The surface this nanobody covered on its target, a bacterial helix-turn-helix repressor of the arsenical resistance operon, was mostly helical. It took in a helix near the N terminus, another in the middle of the chain, a stretch of strands and a helical patch toward the C terminus. Nothing was tested at the bench: all structures and effects on binding were computed.

Target sequence: MEQNYKAYAKSLKVLSDETRLKIMDLLGEGELCACELLEEFSITQPTLSYHMKMLCDSGLVVSRKDGSMVKYTLNHDSLDDLKAFFKHMASGMLV

Starting nanobody: EVQLVESGGGLVQPGGSLRLSCAASGFEFEFHSMSWVRQAPGKGLEWVADIDSFGDDTEYVDSVKGRFTISRDNAKKSLYLQMNSLRAEDTAVYYCAILIFSYSNGYKIQHRGQGTLVTVSS

Computed backbone of the complex, before any changes:
């Protein structure tokens, strides 16, 4: 399956945005809801929703519903895999 | 809690058609890429198809290209697999899934449902 490079390219395109990089950094401290994320930016809720959709679509962020509230976390499995890919490029993979 | 519930499986003759459905809840379905994977009797899991959160970008394993169509309805929180020209080798339990594609493993399953059985038999 050749999906791995397509998925990595998608993740890198999604991360090539200043707002999305900051969102990722904020989520590094733990789970946040949309309201908590909005407190950190001068953007509208539809604009934040677009960014979260891009991050979730790429697999970098996961969402869950907690009652009527949506909460977001970093997808550490996806990040670990991306980190392993860069490590492979830099030094070769030991298997 | 993420829930994926598959339906629409059954017994069908070769050359027949089935349409699988997956009802999603517990997450923002419309934000996430979705996949179908399958497991034939006595075999490992096989990735079948992928669709992005917009419904625009689809991908298929070569063995089902031209026969299967993945689609989604974000308003209904539903994923679909239209399966045409079914063959005996399509016999499997089909799972609706959220995947991570991995450099070392091809993919990992983050979530899947219980599956729906498709049997293609003459």
């Amino acid at each position: 399956m050749e999906q791995n490079y397509k998925a990595y390219a998608k993740s890198l395109k999604v991360l090539s945005d200043e707002t999305r990089l900051k969102i990722m950094d904020l989520l590094g401290e733990g789970e946040l809801c949309a309201c908590e994320l909005l407190e950190e930016f001068s953007i509208t809720q539809p604009t934040l929703s677009y960014h979260m959709k891009m991050l979730c679509d790429s697999g970098l962020v996961v969402s869950r519903k907690d009652g009527s509230m949506v909460k977001y976390t970093l997808n550490h499995d996806s990040l670990d895999d991306l980190k392993a890919f860069f490590k492979h490029m830099a030094s070769g993979m030991l298997v | 809690e993420v829930q994926l519930v598959e339906s629409g499986g059954g017994l069908v003759q070769p050359g027949g058609s089935l349409r699988l459905s997956c009802a999603a809840s517990g997450f923002e379905f419309e934000f996430h890429s979705m996949s179908w994977v399958r497991q034939a009797p006595g075999k490992g899991l096989e990735w079948v198809a992928d669709i992005d959160s917009f419904g625009d970008d689809t991908e298929y394993v070569d063995s089902v290209k031209g026969r299967f169509t993945i689609s989604r309805d974000n308003a209904k929180k539903s994923l679909y697999l239209q399966m045409n020209s079914l063959r005996a080798e399509d016999t499997a339990v089909y799972y609706c899934a959220i995947l991570i594609f991995s450099y070392s493993n091809g993919y990992k399953i983050q979530h899947r449902g219980q599956g729906t059985l498709v049997t293609v038999s003459s």

Residues are numbered sequentially along each chain, without an antibody numbering scheme. Each mutant was built on the current lead, initially the starting nanobody, and compared with it.

## Mutant 1: position 100

The first substitution was I to S at position 100, in CDR3, where isoleucine rested against target D77 and S78. The variant was predicted to bind worse. Serine formed a hydrogen bond to target N75, which apparently did not repay the lost packing.

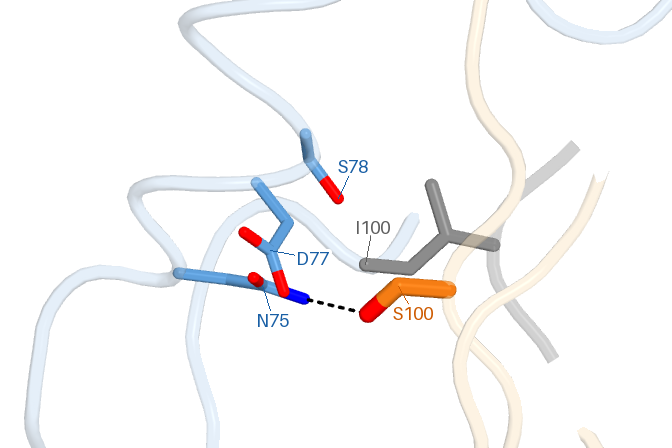
I to S at position 100 beside target N75, D77 and S78, with the old side chain gray, the new one orange and target residues blue. Dashes in these pictures mark polar contacts in a single prediction; the description keeps to bonds found in a majority of the models.

## Mutant 2: positions 100, 103 and 104

This mutant combined I to D at position 100, Y to R at 103 and S to G at 104. I100 lay against target D77 and S78, Y103 against Y8, F85 and H88, and S104 grazed D81. The predicted bottom line was far poorer binding. No reliable complex emerged, though an acid beside target D77 and a charge among aromatic rings were both plausible liabilities.

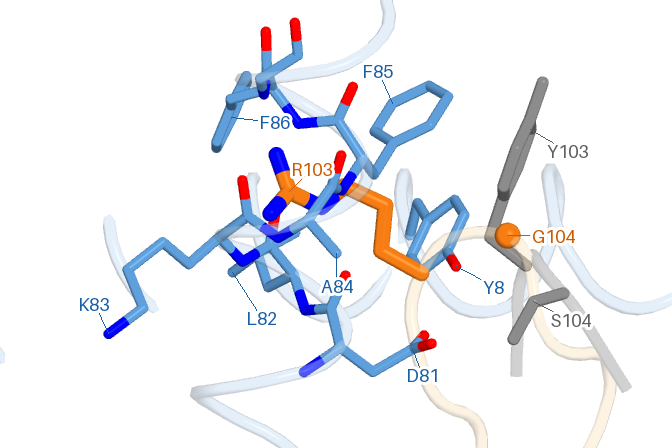
Y to R at position 103 and S to G at 104, overlaid on the earlier pose near target Y8, D81 and F85.

## Mutant 3: position 54

F to Q at position 54 replaced a CDR2 ring that leaned on target K53 and M54. The binder bearing glutamine was expected to stick far worse than the current lead, and could not be placed with confidence. Methionine and the hydrocarbon stem of lysine offer a greasy surface, probably a poor match for a polar amide.

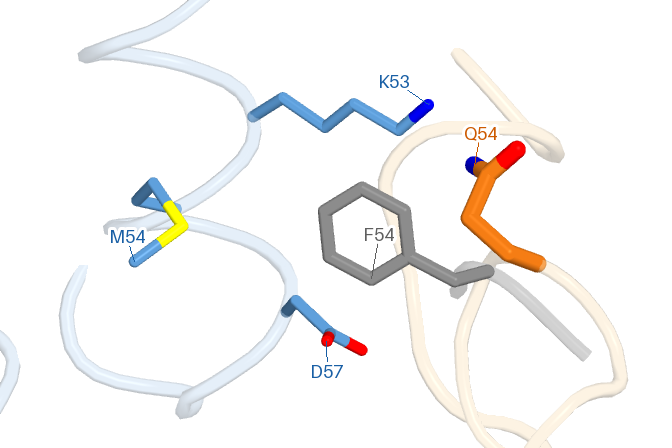
F to Q at position 54, with target K53, M54 and D57.

## Mutant 4: positions 28, 31 and 57

Here E to V at position 28 joined F to D at 31 and D to G at 57. E28 touched target S63, V70 and Y72; F31 covered target S49, M52, K53 and C56; and binder D57 paired with target K6. The mutant was predicted to bind far less avidly than the current lead.

D31 gained a salt bridge to target K53 but gave up the ring's other packing, while V28 lost target Y72 and G57 lost K6. Any of those losses could have mattered.

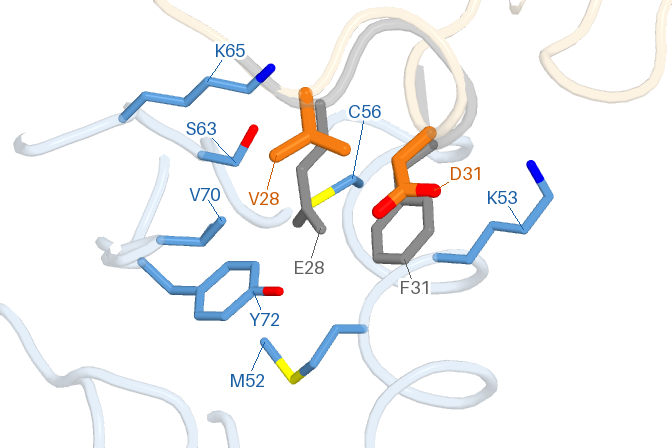
F to D at position 31 and E to V at 28, with target M52, K53, C56, S63, V70 and Y72.

## Mutant 5: positions 27, 54 and 102

Next came F to W at position 27, F to Y at 54 and S to E at 102. F27 skimmed target residues 63 to 65, F54 met target K53 and M54, and S102 had a backbone hydrogen bond with target N4. Swapping in all three left a much weaker predicted binder. Without a dependable pose, the contacts offered no explanation.

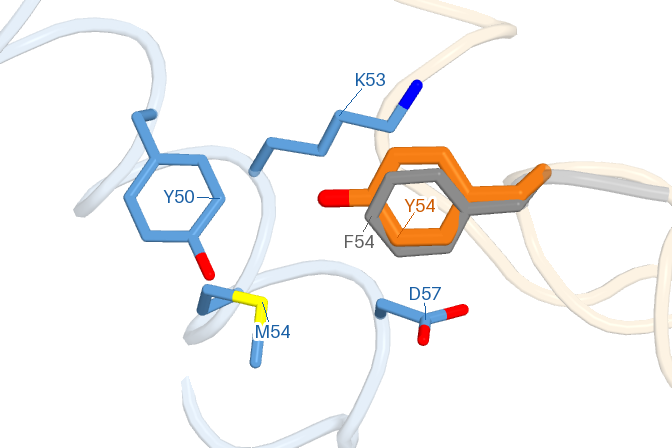
F to Y at position 54, overlaid on the earlier pose near target Y50, K53, M54 and D57.

## Mutant 6: position 54

F to W at position 54 enlarged the ring lying on target K53 and M54. The tryptophan variant was predicted to bind better and became the current lead. It kept both contacts and also reached target D57, suggesting that the broader, largely nonpolar ring covered more of this helix.

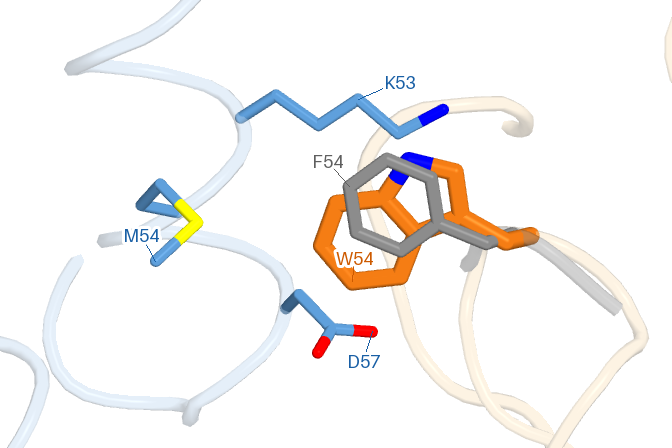
F to W at position 54, with target K53, M54 and D57.

## Mutant 7: position 99

L to I at position 99 altered a CDR3 residue with no consistent target contact. The computed verdict was improved binding, and the substitution was carried forward. Isoleucine made no lasting contact either, leaving the gain unexplained, although branching nearer the backbone might have steadied the loop.

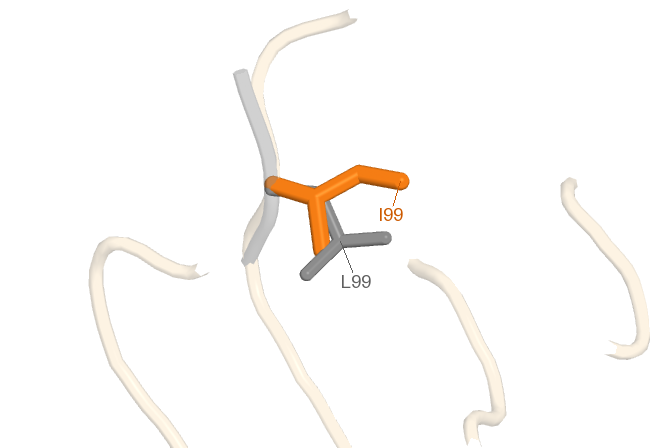
L to I at position 99, with no target residue close enough to draw.

## Mutant 8: positions 31, 32 and 100

This mutant carried F to K at position 31, H to T at 32 and I to R at 100. F31 sat on target M52, K53 and C56; H32 touched target C56 and V62 and hydrogen-bonded to S63; I100 met target D77 and S78. The binder bearing them was predicted to stick far worse than the current lead. Its placement was uncertain, but removing two neighboring rings and putting a positive charge near target K53 may have contributed.

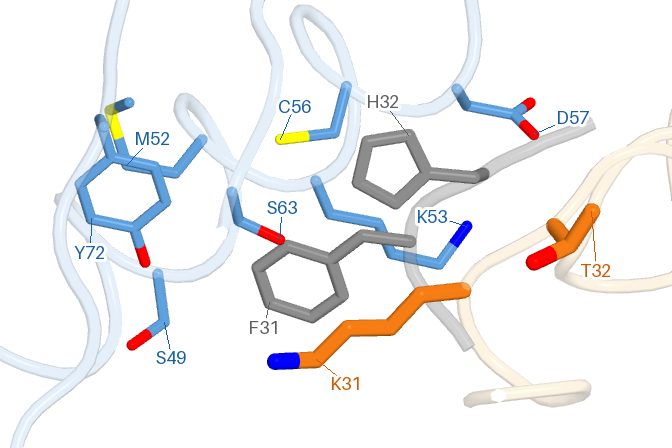
F to K at position 31 and H to T at 32, with target M52, K53, C56 and S63.

## Mutant 9: position 103

Y to L at position 103 removed a ring that nestled against target Y8, F85 and H88 and hydrogen-bonded to H88. The mutant was expected to bind about as avidly as the current lead, which stayed in place.

Leucine lost target H88 and a backbone bond to D81, but packed against N4, Y5, Y8 and F85, while binder F101 picked up target Q3. The new packing seemed to offset the losses.

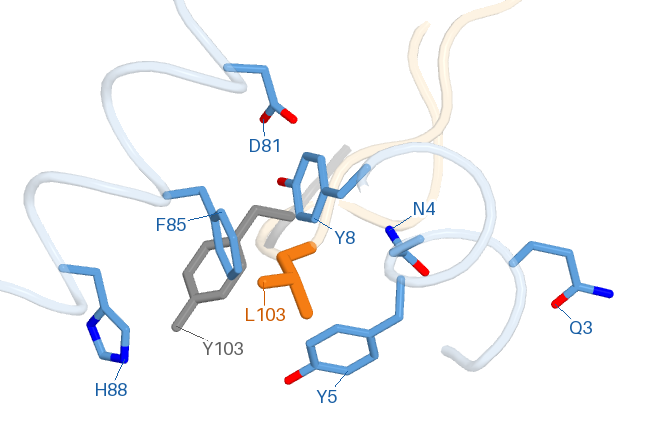
Y to L at position 103, with target N4, Y5, Y8, F85 and H88.

## Mutant 10: positions 30, 103 and 105

E to D at position 30 came with Y to F at 103 and N to S at 105. E30 had a backbone hydrogen bond with target K53, Y103 occupied the aromatic patch, and N105 touched target M1. Swapping in the trio gave a stronger predicted binder, which became the current lead.

D30 kept the backbone bond, and S105 let go of M1. F103 retained the aromatic packing without the hydrogen bonds to target H88 and D81, and binder F101 gained target Q3. No single substitution could be credited.

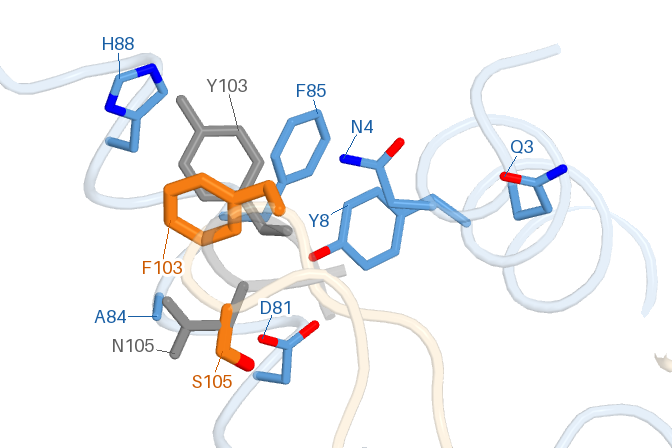
Y to F at position 103 and N to S at 105, with target Q3, Y8, F85 and H88.

## Mutant 11: position 28

E to D at position 28 shortened a CDR1 side chain that lay across target S63, V70 and Y72 and hydrogen-bonded to Y72. The variant was predicted to bind worse. Aspartate kept only the V70 packing and a backbone bond to S63. Since the charge was unchanged, reach was the likely issue.

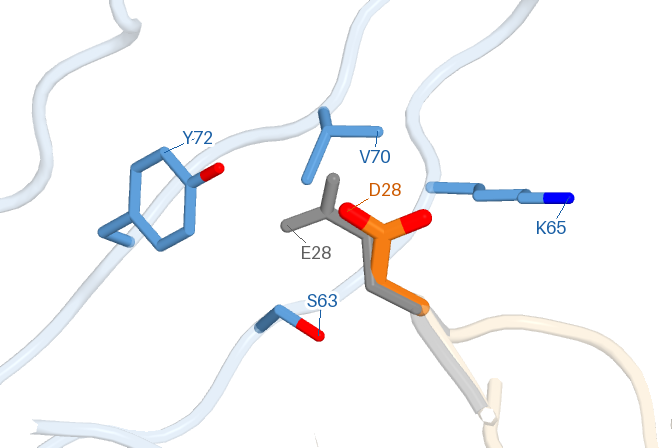
E to D at position 28, with target S63, K65, V70 and Y72.

## Mutant 12: position 54

W to F at position 54 restored the original ring where tryptophan covered target K53, M54 and D57. The prediction came down to poorer binding. Phenylalanine no longer reached target D57, and binder E28 lost its hold on target Y72. The larger ring again appeared to suit this site.

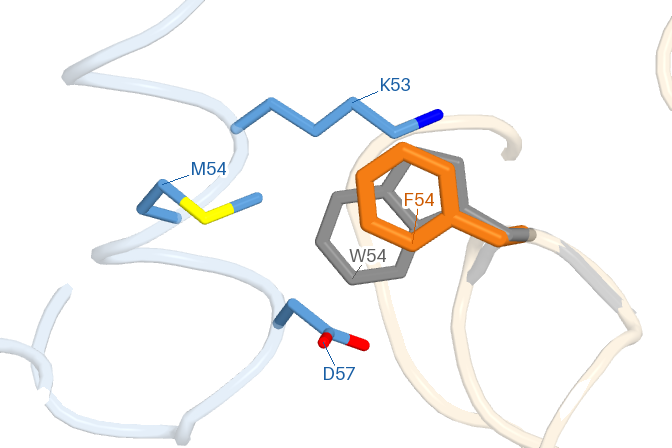
W to F at position 54, with target K53, M54 and D57.

## Mutant 13: positions 28, 52 and 53

This mutant combined E to Y at position 28, D to K at 52 and S to N at 53. E28 spanned the target's strands, D52 sat near the like-charged target D57, and S53 hydrogen-bonded to that same aspartate. The binder bearing all three was expected to stick far worse than the current lead. No trustworthy pose emerged, so any benefit from easing the charge repulsion could not be separated from the effects of added bulk.

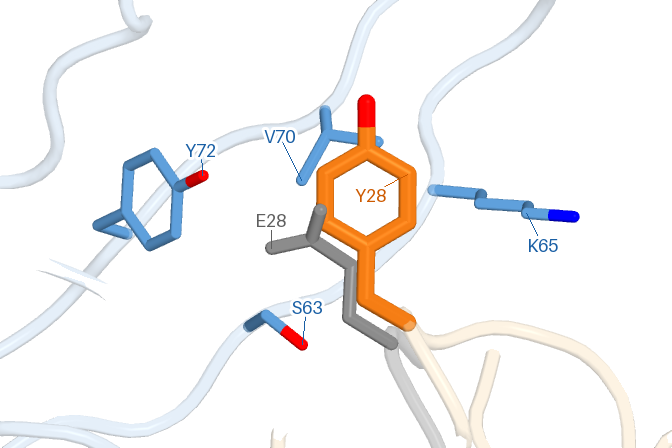
E to Y at position 28, with target S63, K65, V70 and Y72.

## Mutant 14: position 53

S to Y at position 53 replaced a CDR2 serine that held target D57 through both backbone and side-chain hydrogen bonds. The mutant was predicted to bind far less avidly than the current lead.

Tyrosine packed against target K53, M54 and D57 but lost the side-chain bond. Binder E28 also lost target Y72, and D30 lost target K53, hinting that the bulky ring disturbed the neighboring loop's fit.

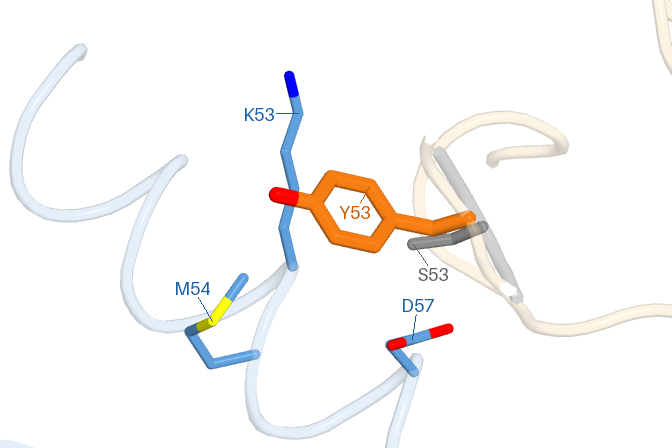
S to Y at position 53, with target K53, M54 and D57.

## Mutant 15: positions 52, 101 and 104

D to M at position 52 accompanied F to V at 101 and S to F at 104. D52 lay near target D57, F101 rested on target Q3 and A7, and S104 brushed target D81. Swapping these in left a much weaker predicted binder.

F104 found target A84, F85 and H88, but binder V101 and W47 both lost target Q3, and W54 lost target M54. New packing in one place may have cost fit elsewhere.

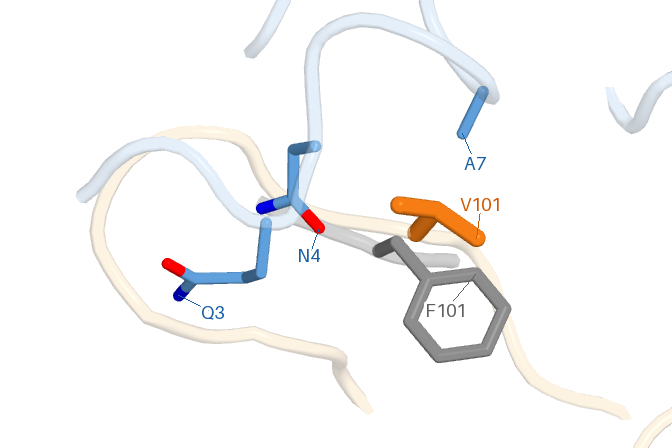
F to V at position 101, with target Q3, N4 and A7.

## Mutant 16: position 53

S to K at position 53 put a positive charge where serine bonded to target D57. The lysine variant was predicted to bind far worse, and its position on the target was unresolved. Despite the complementary charge, lysine was probably too long to reproduce serine's close hydrogen bond.

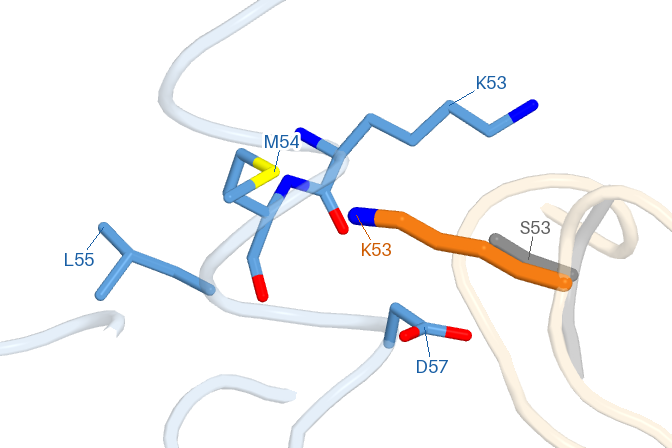
S to K at position 53, overlaid on the earlier pose near target K53, M54, L55 and D57.

## Mutant 17: position 102

S to G at position 102 removed a hydroxyl that, in the current lead, hydrogen-bonded to target D81. The computed bottom line was poorer binding. Glycine made a backbone bond with target N4 instead, and binder F101 lost target A7. The missing hydroxyl or a looser loop could have been responsible.

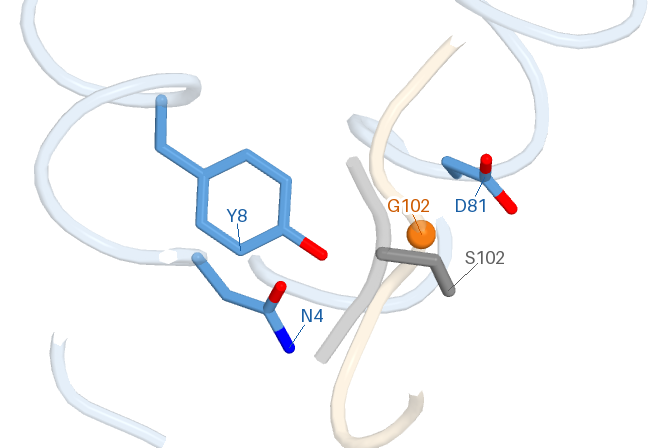
S to G at position 102, with target N4, Y8 and D81.

## Mutant 18: position 53

S to D at position 53 placed an acid where serine gripped target D57. The mutant was expected to bind far less avidly than the current lead. Aspartate formed a salt bridge with target K53, but faced a like charge in target D57, while binder W54 lost target M54 and D57. Repulsion and the loss of serine's side-chain bond likely outweighed the new bridge.

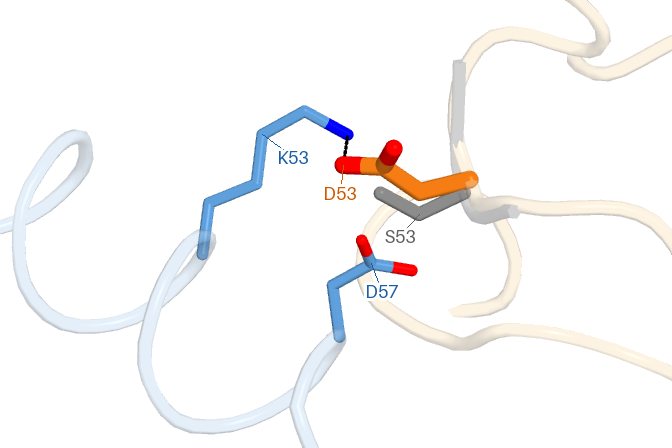
S to D at position 53, with target K53 and D57.

## What the predictions favored

The best design was mutant 10, predicted to bind far better than the start, with a confidently modelled interface. It carried E to D at position 30, F to W at 54, L to I at 99, Y to F at 103 and N to S at 105.

Final nanobody: EVQLVESGGGLVQPGGSLRLSCAASGFEFDFHSMSWVRQAPGKGLEWVADIDSWGDDTEYVDSVKGRFTISRDNAKKSLYLQMNSLRAEDTAVYYCAIIIFSFSSGYKIQHRGQGTLVTVSS

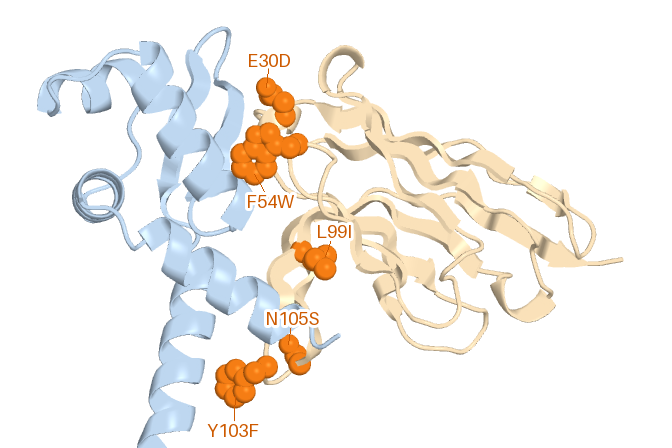
The final complex, with the target pale blue, the binder pale orange and side chains that differ from the start as orange spheres.

On the target's middle helix, the predictions favored a small hydrogen-bonding serine at binder position 53, facing target D57, and a broad tryptophan at 54 over target K53 and M54. Binder F31 and H32 packed alongside, although they were only changed in combinations. On the strands, binder position 28 favored glutamate's reach to target Y72.

In CDR3, the preferences were isoleucine at 99 and 100, serine at 102 and a hydrophobic side chain at 103 against target Y8 and F85, where tyrosine's hydroxyl appeared dispensable. The changes to avoid, by these predictions, were bulk or charge at binder position 53, a polar amide at 54, and shorter side chains at 28, 100 and 102.